The binder in this story settles over a patch of its target that is rich in methionine, with a couple of histidines, a rim of positively charged side chains and a proline-containing loop along one edge. The target is the copper chaperone PCu(A)C from an alphaproteobacterium, a member of a family that helps deliver copper to cytochrome oxidase.

Target, PCu(A)C: MKLWKSVAAAAALSLVSLSALASDYKVGELTLTQPWTRATPPKAKAGGGFVEIVNNGTDTDRLVAVSSDVAAKVEIHEMAVTDGVMKMRKMENGIDIPAGETVALQPGGFHIMFMGLNQSFEEGTSIPVVLTFEKAGDVAIELPVAKMGAKAPDGEAAHGAMDHSKMDHGKN

The binder is a nanobody, a single antibody domain that reaches its target mostly through three loops, CDR1, CDR2 and CDR3. Residues are numbered sequentially along each chain.

Starting nanobody: QVQLVESGGGLVQPGRSLRLSCAASGYSLEFSSLAWYRQAPGKQRELVASIEFDGYIQYADSVKGRFTISRDNGKNTVYLQMNSLKPEDTAVYYCNVEEEDYWGQGTQVTVSS

In silico complex, binder last:
């Protein structure tokens, strides 16, 4: 005597995007781990996004695009040193994910750049993004929003708060 | 090592002008989105003006027509020209690189008789 419109199930389904509690995402031979972003100050129009990409396969793949409805444009950027000065540049051709390697998108390195934000990033929420890989295809992930100024994911959710099923296994 | 250093703050009478500067070292401001924020005692930090990578400029309603944000990539510097200052403009003013969440130390602006 369950209504198939049983909203409890439907409501749970519509919130499944919170599966960030599992902490990892898989697409093809890739594992995406430690996704995060940081809170923005009020009315900011740009923000960053971060994730580690592990290639467990035997072929090089390539992150070629990122998209999200929270921004007018989402790009892949690198902080490069040019003439002794750090300079941000767009990675027009994406970034390679070599076989057997981990490529980190992190502050001061490669990162996701949200441009023309239509909303602030608020601590304790999550930002949905879709990453597109040349070989593995698309994967939808959530970026948990850490506090403003964060340099690492504060919400290593498997850490500290989740033990025995809460044991800290993440790295910071 | 990246640093943003604000300067040009001070005490001024109402109706006067100040020009704030924010010079970056260790980081090129070219292709960055730059903002000025301010915080008065007991208040939350608020956007004053921004000049985005793509050239979009926004101002808080309270400063439109009085304040002008600009950038000089050759000097690796962003400016805030503040005209017709009011006591309500009294605050610490912070320079920000939006993409990297870099902040300066702030410069005090006080508008008082």
């Amino acid at each position: 005597m369950k209504l198939w419109k049983s909203v409890a199930a439907a409501a749970a389904l519509s919130l499944v995007s919170l599966s960030a509690l599992a902490s990892d995402y898989k697409v093809g031979e890739l594992t995406l781990t430690q996704p995060w972003t940081r809170a923005t100050p009020p009315k900011a129009k740009a923000g960053g996004g971060f994730v580690e990409i592990v290639n467990n396969g035997t072929d090089t793949d390539r992150l070629v695009a990122v998209s999200s409805d929270v921004a007018a444009k989402v790009e892949i950027h690198e902080m490069a040193v040019t003439d002794g000065v750090m300079k941000m540049r767009k990675m027009e051709n994406g970034i390679d994910i070599p076989a057997g390697e981990t490529v980190a998108l992190q502050p001061g390195g490669f990162h996701i750049m949200f441009m023309g934000l239509n909303q602030s990033f608020e601590e304790g929420t999550s930002i949905p993004v879709v990453l597109t890989f040349e070989k593995a295809g698309d994967v939808a992930i959530e970026l948990p929003v850490a506090k403003m100024g964060a340099k690492a994911p504060d919400g290593e959710a498997a850490h500290g708060a989740m033990d025995h099923s809460k044991m800290d296994h993440g790295k910071n | 090592q990246v640093q943003l250093v604000e300067s040009g703050g001070g005490l001024v009478q109402p109706g006067r002008s100040l020009r704030l500067s924010c010079a970056a070292s260790g980081y090129s401001l070219e292709f960055s989105s730059l903002a000025w924020y301010r915080q008065a005692p007991g208040k939350q930090r608020e956007l004053v003006a921004s000049i985005e990578f793509d050239g979009y400029i926004q101002y808080a309603d309270s400063v439109k027509g009085r304040f002008t944000i600009s950038r000089d990539n050759g000097k690796n510097t962003v400016y805030l020209q503040m005209n017709s200052l009011k006591p309500e403009d009294t605050a610490v003013y912070y320079c920000n690189v939006e993409e990297e969440d870099y902040w300066g130390q702030g410069t005090q602006v006080t508008v008082s008789s």

Structures and binding effects here are all computed; plausible as they may look, none has been measured.

In the starting pose, CDR1 runs along the target's M86 and K87, with binder Y27 resting on M79 and M86. CDR2 and the neighboring framework lie over the loop from P41 to K45. CDR3 brings a run of acidic residues, E98 to D101, to the target's R38, A46, M88 and M113. Each candidate below is compared with the baseline, meaning the best design so far, and its swaps are kept only if it takes over that role.

The first candidate is S28T/E99P/E100D, with one swap in CDR1 and two in CDR3. Put simply, S28T/E99P/E100D makes this binder stick to the target far less tightly, according to the prediction. In the baseline, S28 shares a backbone hydrogen bond with M86 and touches K87, E99 lies against A46, M88 and M113, and E100 reaches M79 while its backbone bonds to R38. None of these contacts can be read with confidence in the candidate. One possible reason is that aspartate, a carbon shorter than glutamate, reaches M79 less well. The baseline stays as it was.

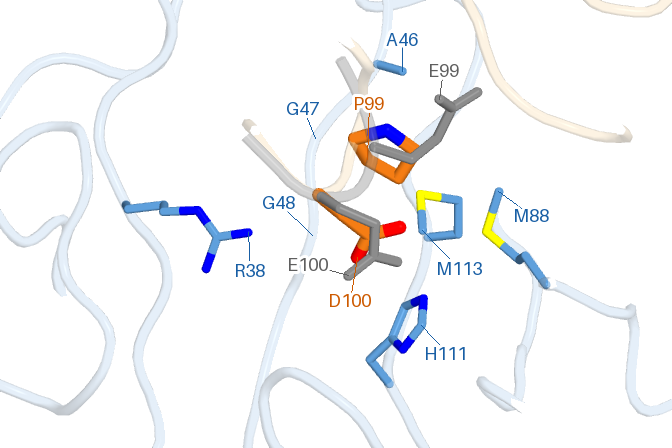
Swaps E99P and E100D laid onto the earlier design's pose, with old side chains in gray, new ones in orange and target residues R38, A46, G47, G48, M88, H111 and M113 in blue. In every panel, a dashed line is a polar contact in that particular model; a bond that most other predictions lack is treated as absent in the text.

Next comes F31P/E99P/E100D, which keeps the same CDR3 pair but moves the CDR1 swap to position 31. Tried F31P/E99P/E100D; binding to the target drops sharply, per model. F31 lies on the target's K87 in the baseline, and proline gives up that aromatic ring. E99 and E100 have the same roles as before, and again the model offers no placement worth trusting. The contacts can't say which of the three swaps does the harm, and the baseline is unchanged.

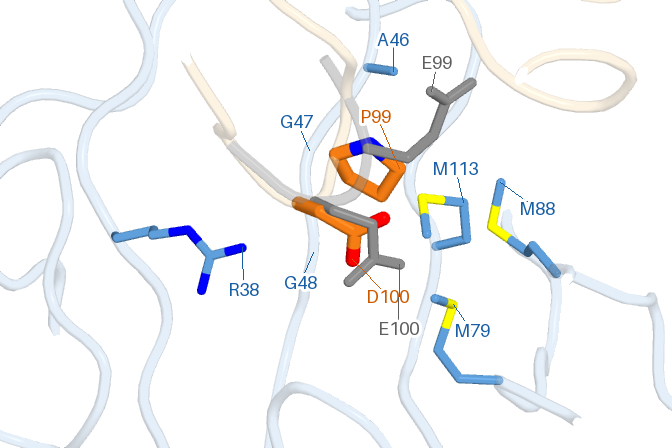
Swaps E99P and E100D laid onto the earlier design's pose, near target residues R38, A46, G47, G48, M79, M88 and M113.

Candidate G26L/S28T/F31P places all three swaps in CDR1. G26L/S28T/F31P improves binding, by prediction. L26 keeps the backbone hydrogen bond to M86 that G26 had, and T28 keeps both its backbone bond to M86 and its contact with K87. P31 now only grazes K87, where F31 lay firmly against it. The whole pose shifts a little, but the listed contacts don't explain the gain, and nothing separates the three swaps. All three are carried forward, so the baseline now has L26, T28 and P31.

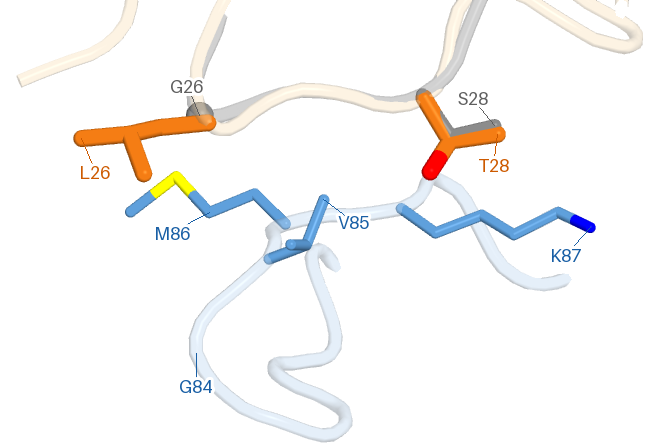
Swaps S28T and G26L, with the old binder laid onto the new pose, near target residues G84, V85, M86 and K87.

On this new baseline, the L26G/S33N candidate returns position 26 to glycine and changes a second CDR1 residue. If L26G/S33N is introduced into the binder, binding to the target is predicted to weaken greatly. L26 holds its backbone bond to M86, a bond that glycine also made in the starting design, while S33 has no lasting contact with the target. The candidate's own pose is too uncertain to interpret, so the contacts leave this large loss unexplained. L26 and S33 both stay.

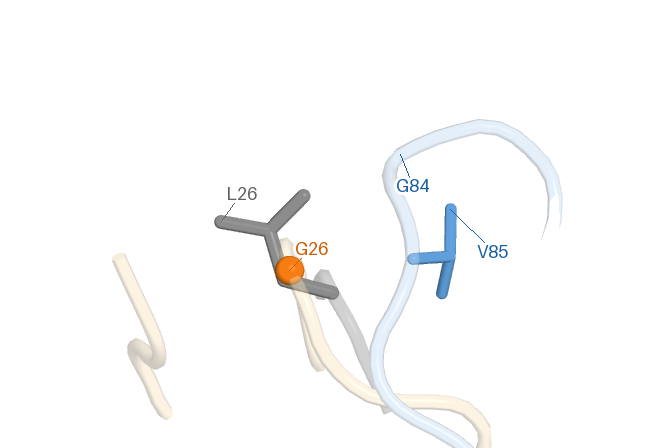
Swap L26G, near target residues G84 and V85.

The S33N/E100D candidate pairs that same asparagine with a shorter acid in CDR3. S33N/E100D likely makes the binder, relative to the baseline, a much looser one. Here E100 does several jobs: it lies on M79, its side chain hydrogen-bonds to H111, and its backbone bonds to R38. The candidate shows no dependable version of any of them. Aspartate keeps the negative charge but is shorter, which may leave H111 and M79 harder to reach. S33N can't be cleared or blamed here, and neither swap is kept.

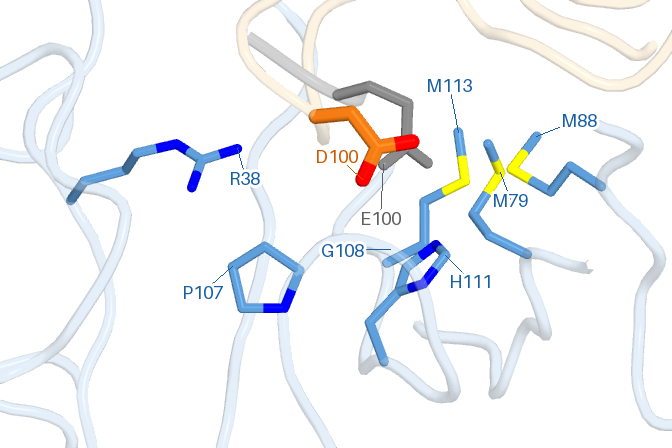
Swap E100D, near target residues R38, M79, M88, P107, G108, H111 and M113.

The E99I/Y102F candidate makes CDR3 greasier at two positions. In the E99I/Y102F variant, predicted recognition of the target is far poorer. This time the contacts are readable. I99 lies on A46, G47, G48, H111 and M113, and its backbone bonds to R38; F102 settles on M86, which Y102 only brushed. Elsewhere the shifted pose loses the side-chain hydrogen bonds from binder Y37 and Q58 to the backbone of P42 and K43, along with E52's contact with K45. Those lost polar contacts may cost more than the new greasy ones bring. The baseline keeps E99 and Y102.

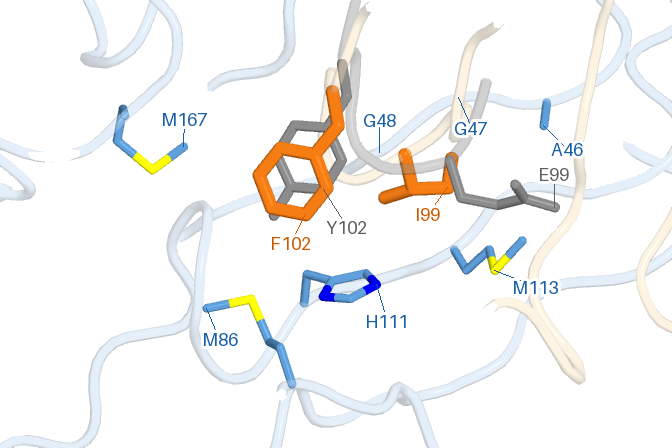
Swaps E99I and Y102F, near target residues A46, G47, G48, M86, H111, M113 and M167.

Candidate L26G/S33N/E52L repeats an earlier CDR1 pair and adds a swap in CDR2. Put simply, L26G/S33N/E52L is predicted to make this binder stick to the target far less tightly. E52 is the new element: in the baseline it lies against K45, a negative side chain beside a positive one. Leucine has no charge to offer that lysine, which may add to the loss. The CDR1 pair did just as badly without E52L, though, so this candidate can't isolate its effect. Nothing is carried forward.

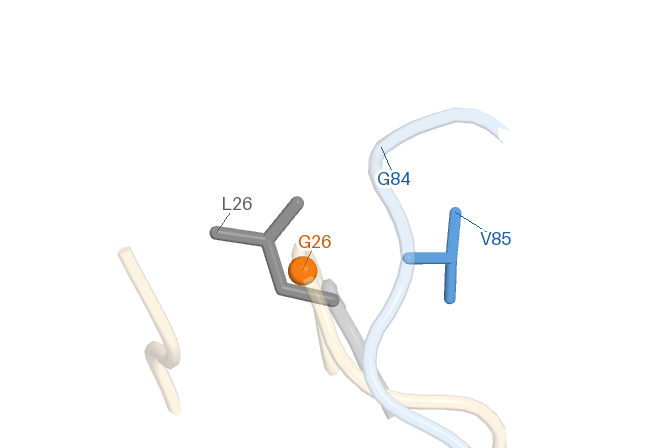
Swap L26G, near target residues G84 and V85.

In Y27K/E30R, two CDR1 residues become positively charged. Tried Y27K/E30R; binding to the target falls steeply, per model. Y27 rests its ring on M79 and M86, and E30 sits at the edge of K87, barely in contact. No reliable pose emerges for the candidate. The likeliest trouble is charge, since both swaps add a positive side chain to a loop that already runs beside the target's K87. Y27 and E30 remain.

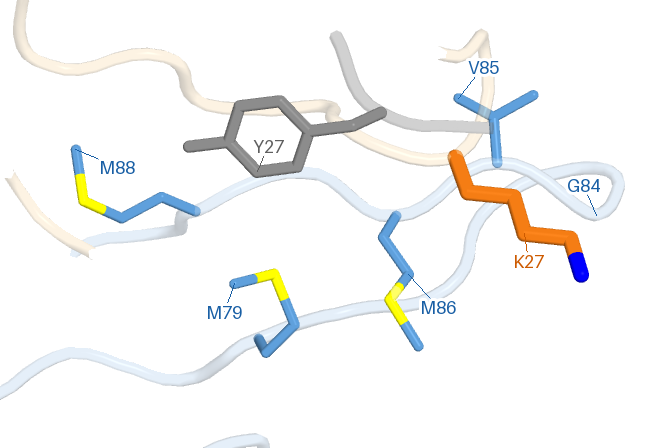
Swap Y27K laid onto the earlier design's pose, near target residues M79, G84, V85, M86 and M88.

Q58Y/E99R/Y102V spreads its swaps over CDR2 and CDR3. Q58Y/E99R/Y102V weakens binding considerably, the model predicts. The side chain of Q58 hydrogen-bonds to the backbone of K43 and lies on K45, E99 covers A46, M88 and M113, and Y102 skims M79 and M86. The candidate's contacts can't be placed with any certainty. One plausible problem is R99, which puts a long positive side chain in a region that also holds the target's R38. The other two swaps may matter as well, and the baseline doesn't change.

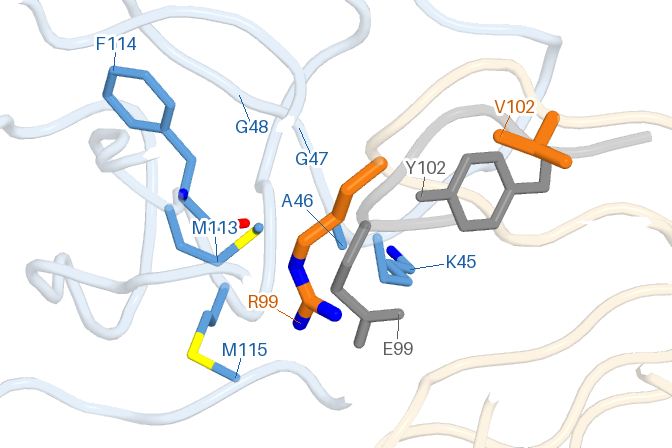
Swaps E99R and Y102V laid onto the earlier design's pose, near target residues K45, A46, G47, G48, M113, F114 and M115.

The S33N/E99P candidate joins two swaps already seen in other company. If S33N/E99P is introduced into the binder, binding to the target is predicted to improve. N33 now touches A46 and M113, where S33 had no steady contact. P99 lies on G48, H111 and M113, and its backbone bonds to R38; E99 had covered A46, M88 and M113. The pose shifts, so Y37 trades its hydrogen bond at P42 for contact with A44, Q44 meets P42, and L47 reaches K45, while E52 leaves K45 and F53 leaves M115. A compact, uncharged proline may suit this methionine-lined spot better than a charged glutamate. The pair wins together, so the credit is shared. Both swaps join the baseline, alongside L26, T28 and P31.

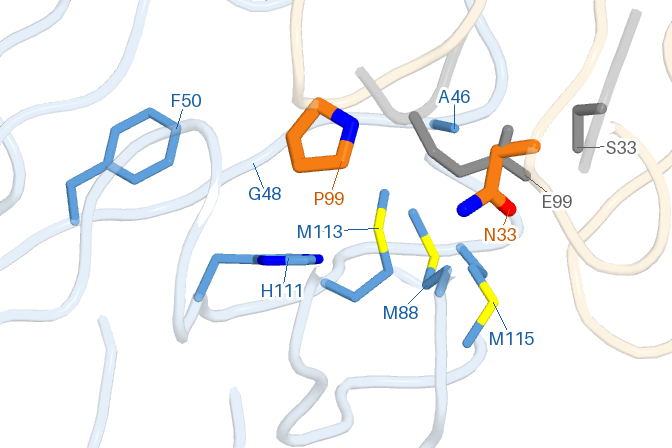
Swaps E99P and S33N, near target residues A46, G48, F50, M88, H111, M113 and M115.

Candidate E30Q/E100D trims the acids in CDR1 and CDR3, one losing its charge and the other its length. E30Q/E100D likely makes the binder, relative to the baseline, a much looser one. E30 hardly meets K87, so it has little direct contact to lose, whereas E100 lies on M79. Neither new side chain can be placed with confidence. The shorter reach of aspartate toward M79 is again a reasonable suspect, though not a proven one. E30 and E100 stay.

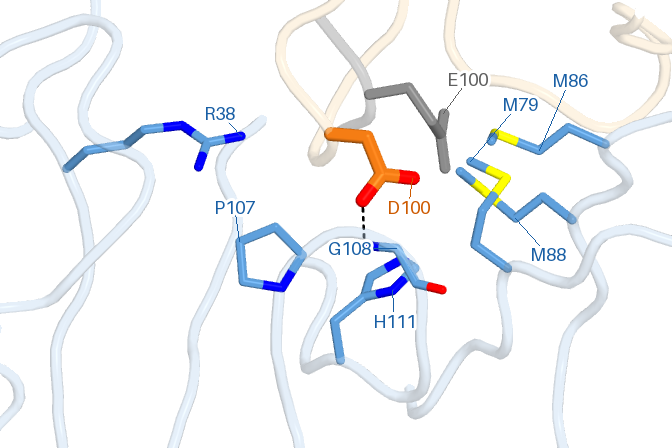
Swap E100D, near target residues R38, M79, M86, M88, P107, G108 and H111.

F53S/E98I/D101K changes one CDR2 residue and two CDR3 acids. In the F53S/E98I/D101K variant, predicted recognition of the target is far poorer. In the current baseline, F53 spreads over H77, M88, R89 and K90, E98 forms a salt bridge with the target's R38, and D101 lies against that same arginine. The candidate has no trustworthy pose. Charge offers a simple explanation: one negative partner of R38 is gone and another has turned positive. Losing the F53 ring may hurt too, and all three original residues are retained.

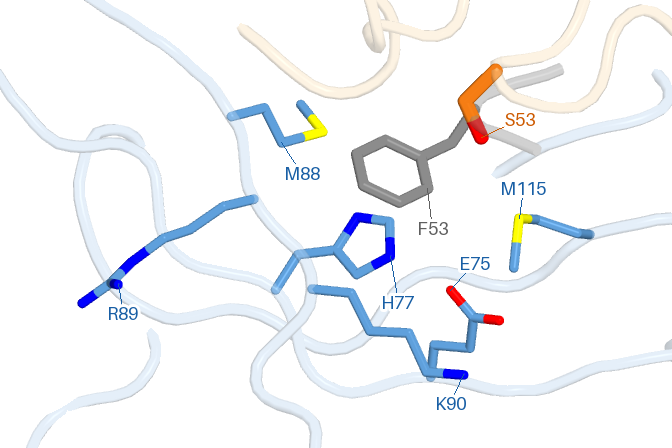
Swap F53S, near target residues E75, H77, M88, R89, K90 and M115.

P31R/F53L/Y102D has one swap in each of the three loops. Put simply, P31R/F53L/Y102D makes this binder stick to the target far less tightly, by prediction. P31 grazes K87 and M88, Y102 grazes M86, and F53 has the broadest contact of the three, across H77, M88, R89 and K90. The model can't settle how the new side chains sit. Leucine is greasy like phenylalanine but smaller and without a ring, so it may cover those four residues less well. The swaps can't be judged apart, and the baseline holds.

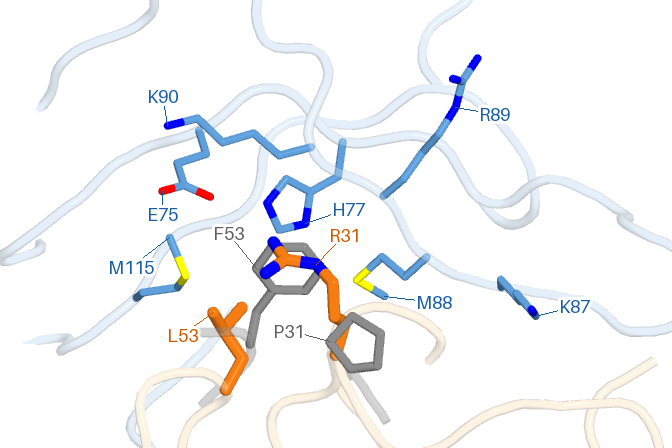
Swaps F53L and P31R, near target residues E75, H77, K87, M88, R89, K90 and M115.

L26G/E52L is another CDR1 and CDR2 pairing, now without any change at position 33. Tried L26G/E52L; binding to the target drops a long way, per model. E52 has a different role in this pose: it touches M115, and its side chain hydrogen-bonds to the backbone of G116. Leucine's side chain can't form a hydrogen bond, which may account for part of the loss. L26G comes along too, so the share of each is unknown. L26 and E52 are kept.

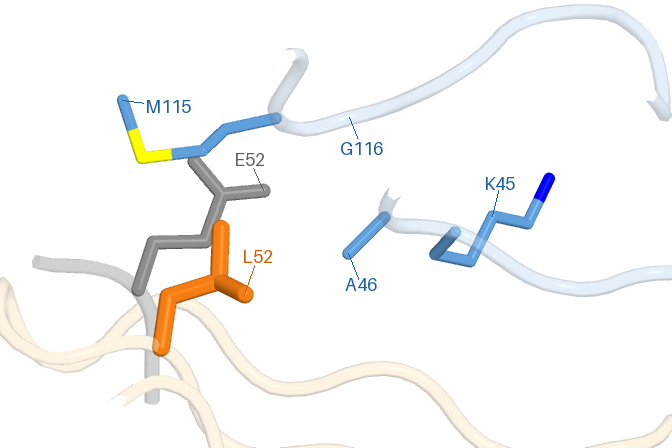
Swap E52L, near target residues K45, A46, M115 and G116.

D54Y/Q58Y puts two tyrosines into CDR2. D54Y/Q58Y weakens binding strongly, the model predicts. D54 forms a salt bridge with the target's K73, and Q58 lies on K45. Neither contact can be confirmed in the candidate. Tyrosine carries no negative charge to pair with K73, a likely reason for the loss, although Q58Y may contribute. The baseline keeps D54 and Q58.

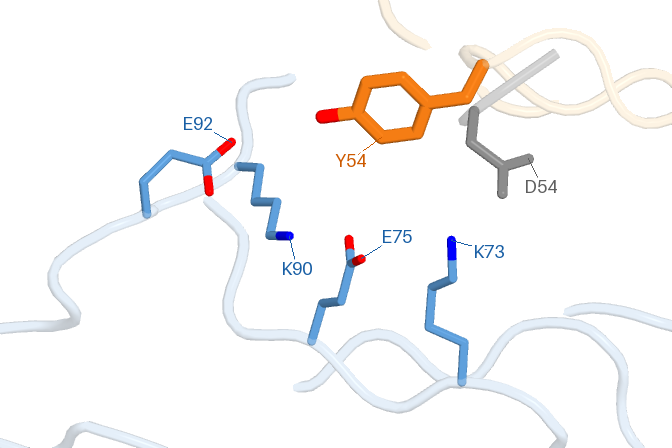
Swap D54Y laid onto the earlier design's pose, near target residues K73, E75, K90 and E92.

The overall best is therefore the design with G26L/S28T/F31P and S33N/E99P, which is predicted to bind far better than the starting nanobody.

Best design: QVQLVESGGGLVQPGRSLRLSCAASLYTLEPSNLAWYRQAPGKQRELVASIEFDGYIQYADSVKGRFTISRDNGKNTVYLQMNSLKPEDTAVYYCNVEPEDYWGQGTQVTVSS

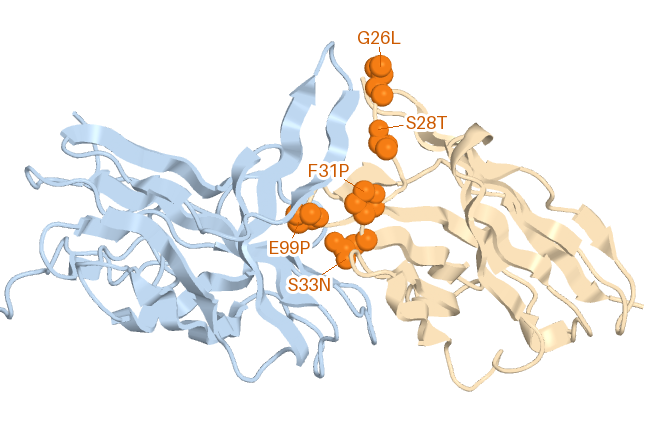
The whole complex, with the target in pale blue, the binder in pale orange and the side chains that differ from the start as orange spheres.

What does this target want from a binder? The predictions favor negative charge opposite its basic residues: E98 and D101 near R38, and D54 at K73. They also favor E52, whose side chain can hydrogen-bond at G116. Over the methionines and histidines they favor rings, with Y27 on M79 and M86, and F53 across H77, M88, R89 and K90.

At position 99, proline does well beside N33, in a spot lined by G48, H111 and M113. Being greasy isn't enough there, since isoleucine fares badly alongside Y102F. At position 100, glutamate looks worth keeping: aspartate appears only in losing candidates, always with other swaps, and E99P loses beside it but wins without it. L26 also looks worth keeping, though its contacts don't say why. Q58 is best left alone on present evidence, as tyrosine there loses in two different combinations.

The framework residues Y37, Q44, L47 and W103 cover the loop from P41 to K45, and no swap tests them. The main things to avoid are new positive charge near K87 or R38, and the loss of the acids that face R38 and K73. Since every candidate combines several swaps, these are leanings for each position rather than settled rules.